# Side-chain replacements in a minibinder against a Synechococcus tetratricopeptide repeat protein

The surface covered by the binder was largely helical, mixing leucine, valine and methionine side chains with a histidine, a glutamate and an arginine, while a loop contributed a phenylalanine and another methionine. It belonged to a tetratricopeptide repeat family protein from an unclassified Synechococcus. All structures and effects on binding were computed rather than measured.

Target sequence: MLMAGCQSKQPPTPANTSTPLVSSCLGDFRMRDLELMFERCDEAIEQTPNQADLHRDRALVLTLRGDQAKACEDVEVALSLLKQSKQPVDPMLQHELQVRQSTCKQSRTMAESD

Starting binder, 67 residues: DEEEKIKEIIKEAYELSKGKITEEEVFSLYYSLYFALKPLPPFKNYKEFHNFAKKIAKKIFKEMKKQ

In silico complex, binder last:
Amino acid sequence: MLMAGCQSKQPPTPANTSTPLVSSCLGDFRMRDLELMFERCDEAIEQTPNQADLHRDRALVLTLRGDQAKACEDVEVALSLLKQSKQPVDPMLQHELQVRQSTCKQSRTMAESD
Amino acid sequence: DEEEKIKEIIKEAYELSKGKITEEEVFSLYYSLYFALKPLPPFKNYKEFHNFAKKIAKKIFKEMKKQ
Repeated sequence: MLMAGCQSKQPPTPANTSTPLVSSCLGDFRMRDLELMFERCDEAIEQTPNQADLHRDRALVLTLRGDQAKACEDVEVALSLLKQSKQPVDPMLQHELQVRQSTCKQSRTMAESD
Repeated sequence: DEEEKIKEIIKEAYELSKGKITEEEVFSLYYSLYFALKPLPPFKNYKEFHNFAKKIAKKIFKEMKKQ
């Protein structure tokens, strides 16, 4: 019995432009939709985990939700991905993440005692 | 305008945090929201934008603290 049965039911991936599947997973940016935006970013990251700008987007949503600790984790992941990238790094994205990282270090210092 | 939208988002985040967002966090949010909502960057020099965003964020933060 020839079993070709498990075709993974993947939708066709967009052609190979490495198109951000979600050039912004934020969508319609509304504060009332932060959970939807988070879920959208979470799914996009599962599909393209090495795309730094998606982690930047999820970090933004997490900060707006008041979950700065998790947002700062995504900031670090995004920065790490930029360091590993063999492609030219967008200097505006890198600078944005550095600004976010600086804010995270200050918040962490205030929240933690020695 | 997108500027007003950015200010509204930051104000709403400040209220949701119960006033726990600091001036530096307002600056960081403004920076990120600017590029999230304005697809064409008006600045080629990120240091120039940094200084602009810092001034705007300070103004936004002061207005939120007036409450």

The binder's second helix supplied most of the interface, with additions from the first and third. Each mutant was built on, and compared with, the best design so far, termed the baseline.

## E12Y and H50L

Engineered into the starting design, E12Y and H50L were predicted to loosen binding greatly and were discarded. Glu12, in the binder's first helix, had rested against target Met31, while His50, in the third, had grazed target His95 and Val99. The mutant could not be placed reliably on the target, so its contacts offered no explanation.

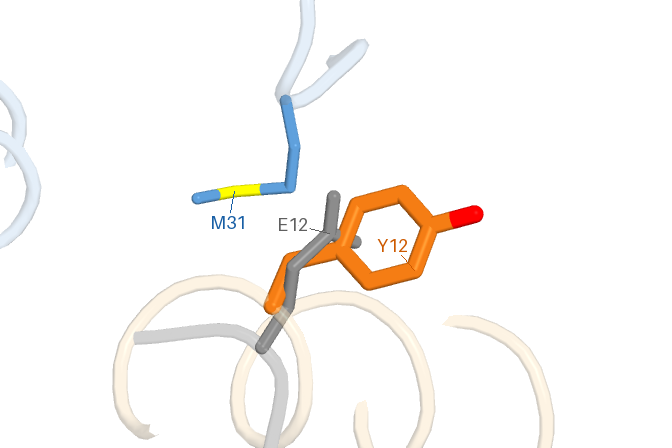
E12Y beside target Met31, with the old side chain in gray, the new in orange and the target in blue. The close-ups each come from a single predicted structure, whose polar contacts are dashed; some don't hold up in repeat predictions, and the text doesn't count them.

## S17N and I21L

The binder with S17N and I21L was expected to bind about as avidly as the baseline. Neither position 17, in the first helix, nor position 21, in the following loop, held a persistent target contact before or after these conservative replacements. The starting design remained the baseline.

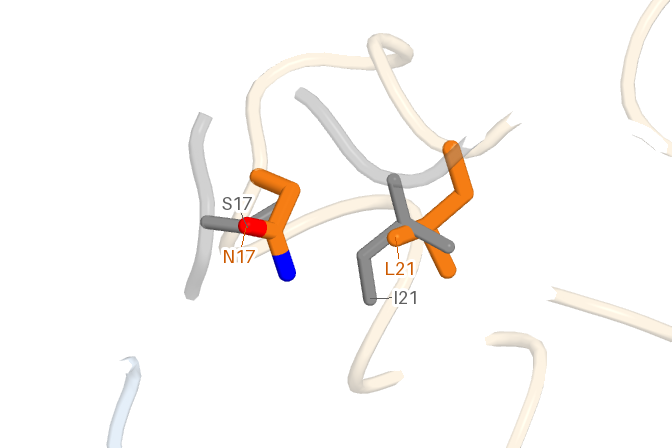
S17N and I21L, with no target residue near enough to be drawn.

## Y31F and F35L

Modelled in complex with the target, the mutant carrying Y31F and F35L was seemingly a stronger binder and became the baseline. In the second helix, Phe31 lacked the tyrosine's hydrogen bond to target His95 but still lay against His95 and Glu96, exchanging target Val99 for Met92. Binder Leu35 retained target Met92 and added Glu96. A better nonpolar fit around Met92 may have outweighed the lost bond, although neither replacement was tested alone.

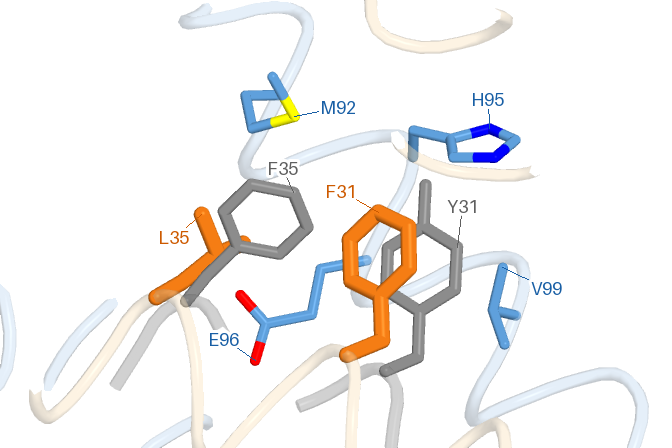
Y31F and F35L with target Met92, His95, Glu96 and Val99.

## E12N and F27Y

Within the binder, E12N and F27Y sharply decreased predicted affinity and were not kept. Asn12 still met target Met31, and Tyr27, in the second helix, still met target Val99, but binder His50 lost a hydrogen bond to target His95. That loss, or the cost of placing a hydroxyl near valine, may have contributed, though the contacts explained so large a decline poorly.

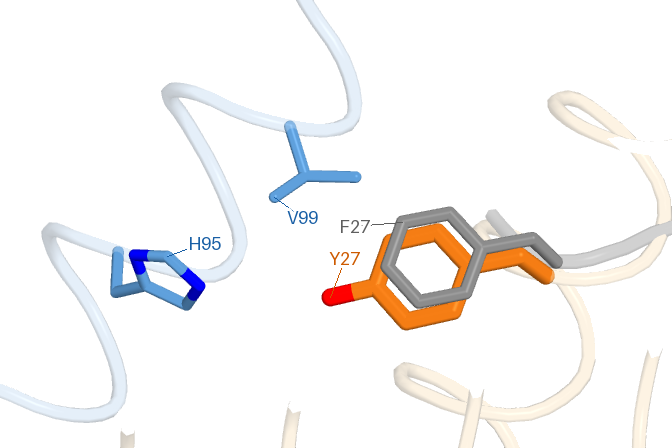
F27Y with target His95 and Val99.

## L29Q and L35Q

Together, L29Q and L35Q pushed computed binding steeply downward, and both leucines were retained. From the second helix, Leu29 had contacted target Leu64, and Leu35 had contacted target Met92 and Glu96. No dependable arrangement of the mutant complex emerged. Because an amide is costly to bury without hydrogen-bonding partners, one or both sites probably needed a nonpolar side chain.

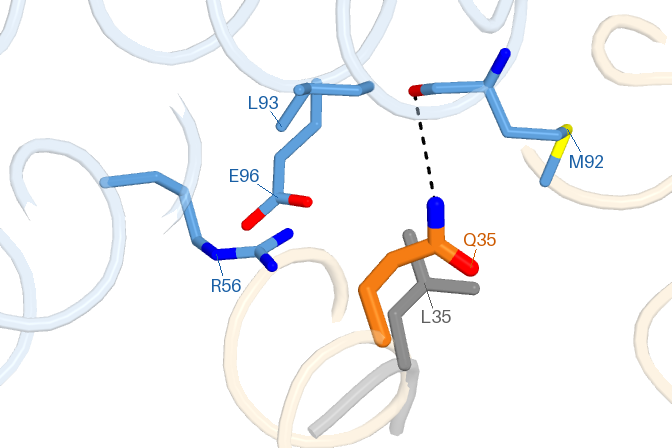
L35Q with target Arg56, Met92, Leu93 and Glu96.

## E12Q and P41I

Introduced into the baseline, E12Q and P41I roughly preserved predicted binding and were not adopted. Gln12 lay against target Met31 as glutamate had, suggesting that this contact did not require a negative charge. In the binder's loop, Ile41 only brushed target Met92, where proline had sat closely, and binder Leu29 lost its contact with target Leu64, without evident net cost.

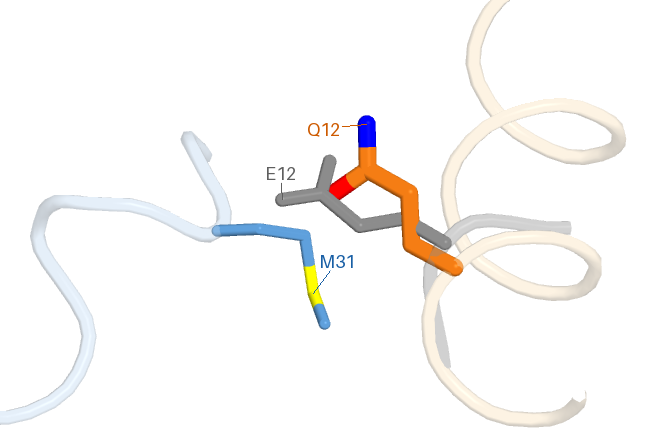
E12Q beside target Met31.

## L37E and K44R

The binder with L37E and K44R was expected to bind less avidly than the baseline and was set aside. Leu37, in the second helix, had leaned on target Phe29, which Glu37 scarcely reached. Binder Arg44, in the loop, lacked the lysine's marginal contact with target Met92. The likelier cause was at position 37, since a carboxylate is a poor partner for an aromatic face.

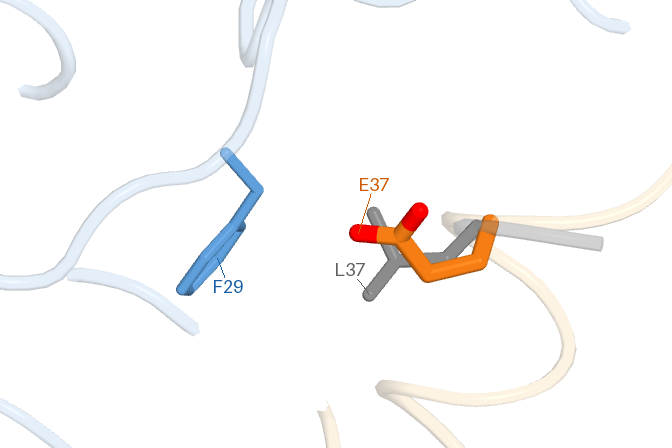
L37E beside target Phe29.

## K5R, L35P and Y46P

In the modelled complex, the mutant combining K5R, L35P and Y46P appeared a far weaker binder and was rejected. Arg5, in the first helix, kept a hydrogen bond to the backbone of target Phe29 but lost the accompanying packing. Binder Pro35 gave up target Met92 and most of its contact with Glu96, whereas Pro46, in the third helix, retained target Met92 and His95 and added Pro91. Proline cannot donate a backbone hydrogen bond, so at position 35 it plausibly disturbed the main binding helix as well.

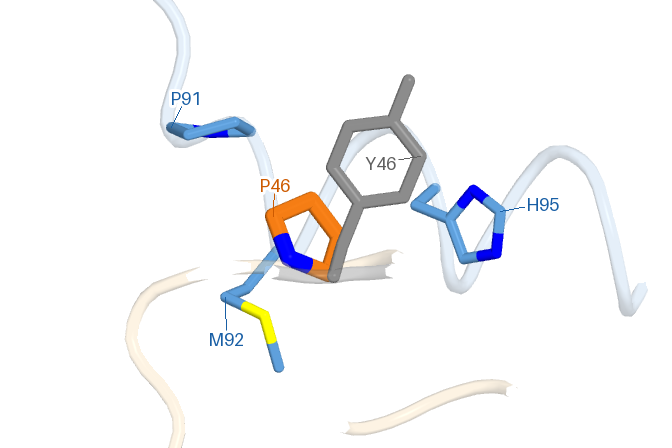
Y46P with target Pro91, Met92 and His95.

## S17Q and S28A

The replacements S17Q and S28A increased the binder's predicted affinity and were carried forward. Where Ser17 had made no lasting contact, Gln17 hydrogen-bonded to the backbone of target Thr63 and Leu64 and lay against Gly66. Length probably allowed this, as the shorter asparagine had formed no such bonds. In the second helix, Ala28 replaced a hydrogen bond to target Arg100 with simple packing, while binder Ser32 gained a hydrogen bond to that arginine. Either replacement could have produced the gain.

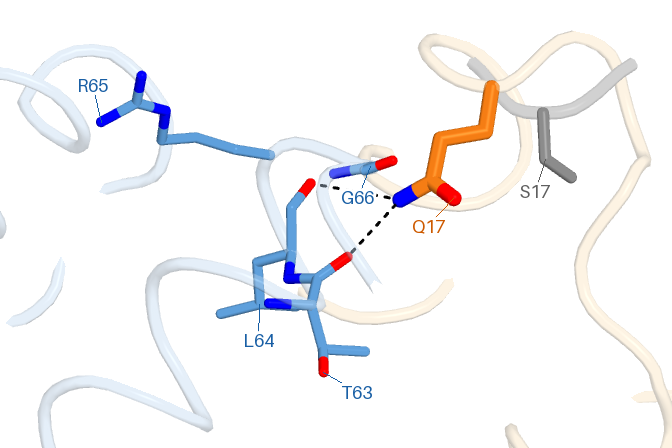
S17Q with target Thr63, Leu64, Arg65 and Gly66.

## K5F, S32R and L37M

In combination, K5F, S32R and L37M drove modelled binding far downward, leaving the baseline unchanged. Ser32, in the second helix, had hydrogen-bonded to both Glu96 and Arg100 of the target. Arg32 formed salt bridges with target Asp57 and Glu96, but lost the Arg100 bond and brought its positive charge close to target Arg56, which may have outweighed them. Binder Phe5 traded a hydrogen bond to the backbone of target Phe29 for packing against Phe29 and Arg30, and binder Met37 preserved the leucine's Phe29 contact. Elsewhere in the binder, Leu16 and Thr22 gained contacts while Glu12 and Gln17 lost some.

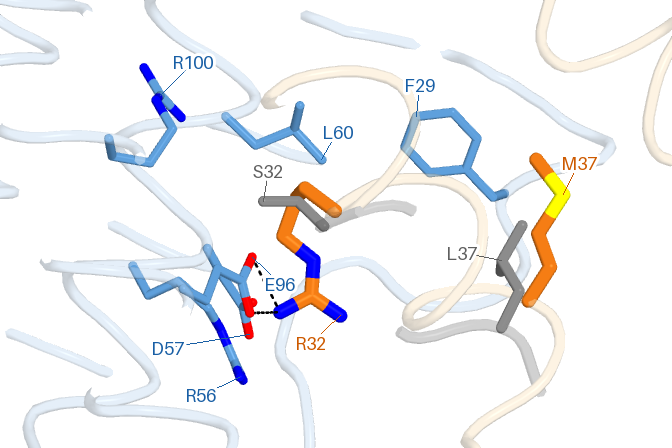
S32R and L37M with target Phe29, Arg56, Asp57, Leu60, Glu96 and Arg100.

## L29F and S32D

Built into the baseline, L29F and S32D were predicted to loosen binding severely and were dropped. Binder Phe29 kept the leucine's contacts with target Thr63 and Leu64. Binder Asp32 formed a salt bridge with target Arg100 but sat near the like-charged Glu96, and binder Ala28 lost contact with Arg100. Either charge at position 32 thus met both a partner and a repelling neighbour, suggesting why neutral serine suited the site, although neither charge was tested in isolation.

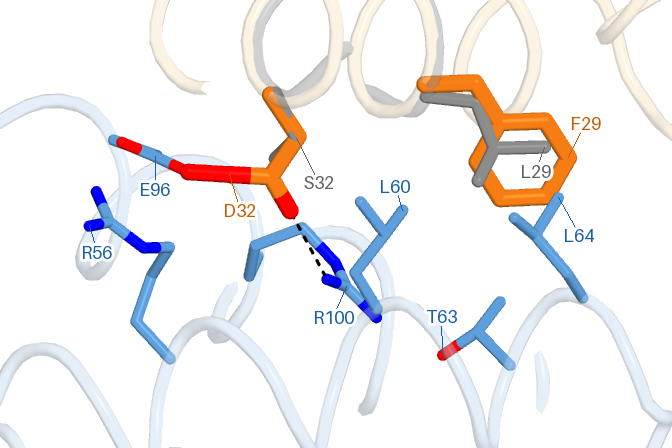
S32D and L29F with target Arg56, Leu60, Thr63, Leu64, Glu96 and Arg100.

## L29K and F43L

The binder with L29K and F43L was expected to bind far less avidly than the baseline and was discarded. Lys29 retained target Leu64 but lost Thr63, while binder loop residue 43 only skimmed target Met92 in either form. The binder also shifted, separating its Ile9, Glu25 and Ala28 from target Leu64, Thr103 and Arg100, respectively. A charge introduced beside Leu64 plausibly unsettled the wider interface.

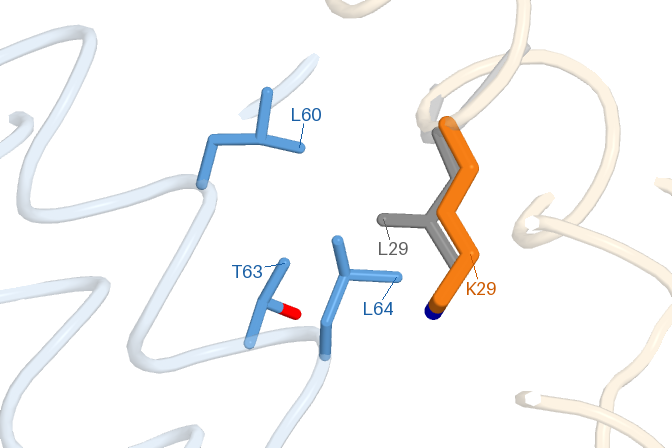
L29K with target Leu60, Thr63 and Leu64.

## E24N, A36L and Y46P

Modelled on the target, the mutant bearing E24N, A36L and Y46P seemed a stronger binder and became the baseline. In the second helix, Asn24 kept a hydrogen bond to target Ser102 but lost Gln106 and Thr103. Further along, Leu36 settled against target Leu26 and Phe29, where alanine had hardly reached Leu26. Binder Pro46 again added target Pro91. Binder Ala28 and Phe31 gained target Val99, while binder Leu33 lost target Leu60. Broader nonpolar contact probably helped, and the tolerance of Pro46 here pointed toward L35P as the earlier liability.

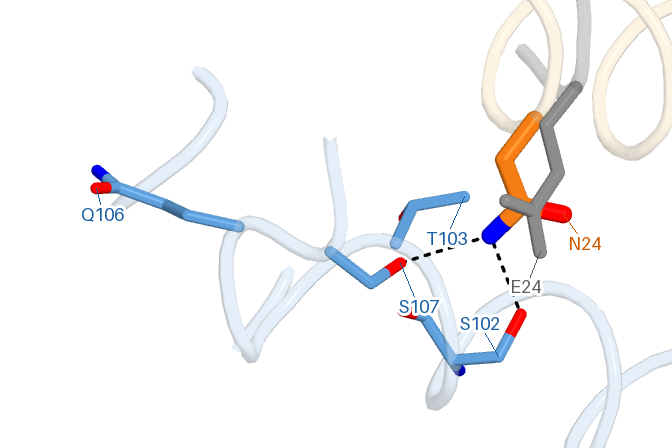
E24N with target Ser102, Thr103, Gln106 and Ser107.

## A28L and K65N

Within the binder, A28L and K65N greatly decreased computed affinity and were not retained. Position 65, in the third helix, made no stable target contact in either form. Leu28 met target Val99 and Arg100 as alanine had, but binder Phe27 lost target Val99 and binder Leu29 lost target Thr63. Binder Asn24 switched its hydrogen bond from target Ser102 to Thr103, and binder Glu25 gained a salt bridge with Arg100. These rearrangements suggested crowding by the larger side chain.

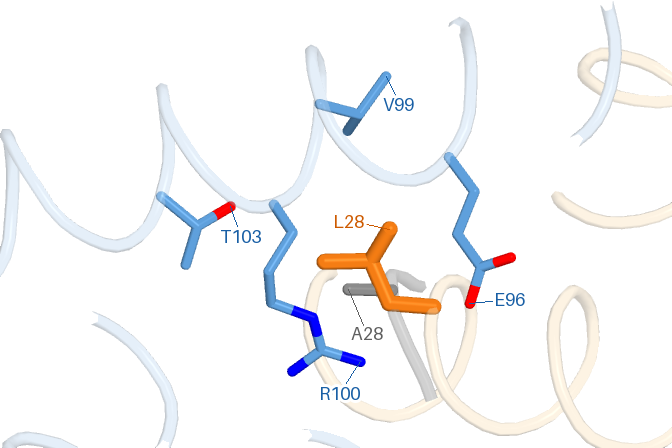
A28L with target Glu96, Val99, Arg100 and Thr103.

## E12R and A28L

Paired with E12R, A28L pushed predicted binding sharply downward, and the baseline stood. Arg12 maintained contact with target Met31, while Leu28 touched target Val99, Arg100 and Thr103. Binder Asn24 again switched partners, and target Val99 lost binder Phe31 while gaining His50. Two large declines sharing A28L strengthened the inference that this position had little room to spare.

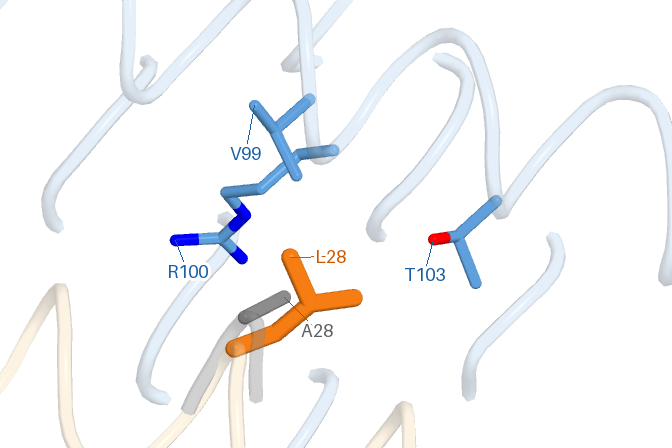
A28L with target Val99, Arg100 and Thr103.

## L37F and F49L

Engineered into the baseline, L37F and F49L tightened modelled binding and were both kept. Leu37 had by then only grazed target Phe29, whereas Phe37 lay firmly against it. In the third helix, Leu49 relinquished most of the phenylalanine's contact with target Met92. Binder Ser32 exchanged packing against target Leu60 for Glu96, and binder Lys5 lost its hydrogen bond to the target backbone. The meeting of two aromatic rings was a plausible, though unisolated, source of the gain.

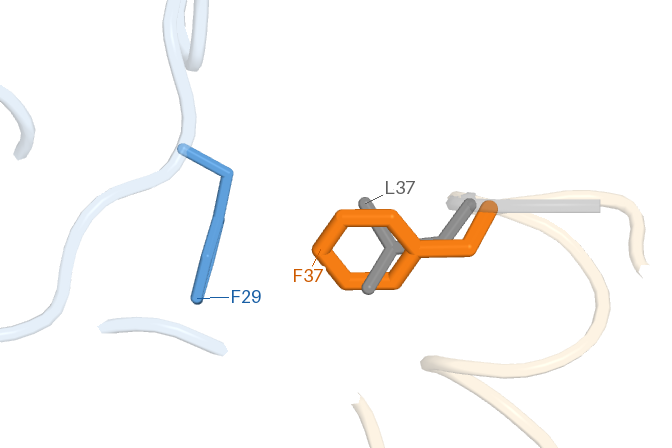
L37F beside target Phe29.

## I9V, E25D and P39G

The binder with I9V, E25D and P39G was expected to bind about as avidly as the baseline and did not replace it. Val9, in the first helix, preserved the isoleucine's contacts with target Phe29, Met31 and Leu64. The shorter Asp25, in the second, made only glancing contact with target Thr103 and nearby residues. In the binder's loop, Gly39 stayed clear of the target as proline had, while Leu40 gained target Met92.

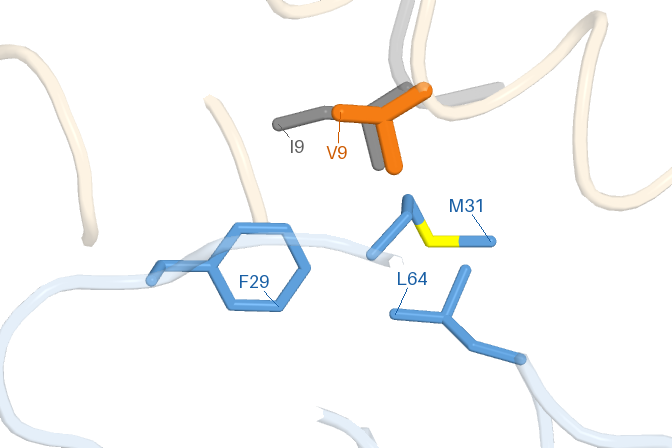
I9V with target Phe29, Met31 and Leu64.

## The final design and the preferences of the target

The best design overall was the mutant that added L37F and F49L to the accumulated Y31F, F35L, S17Q, S28A, E24N, A36L and Y46P. It was predicted to bind far better than the starting design, with a confidently modelled interface.

Final sequence: DEEEKIKEIIKEAYELQKGKITENEVFALYFSLYLLFKPLPPFKNPKELHNFAKKIAKKIFKEMKKQ

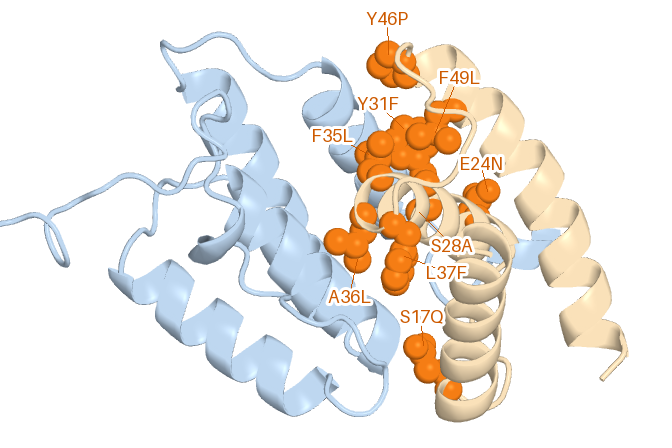
The final complex, with the target in pale blue, the binder in pale orange and side chains differing from the start as orange spheres.

Because replacements were always combined, preferences at single positions remained inferences. The predictions favored a largely nonpolar face on the binder's second helix: Leu29 against target Thr63 and Leu64, Phe27 against target Val99, Phe31 and Leu35 around target Met92 and Glu96, and the bulky Leu36 and Phe37 against target Phe29. Near target Arg100 they favored small residues, with alanine at binder position 28 and a neutral serine at 32 bonding to both Glu96 and Arg100.

On the flanking helices, they favored a glutamine at 17 long enough to reach the target backbone, a branched aliphatic residue at 9, and Pro46 and His50 beside target His95. They disfavored leucine at 28, either charge at 32, polar or charged residues at 29, glutamine or proline at 35, and glutamate at 37. New salt bridges did not rescue the mutants that formed them, and the predicted gains came instead with close nonpolar packing and hydrogen bonds from uncharged side chains.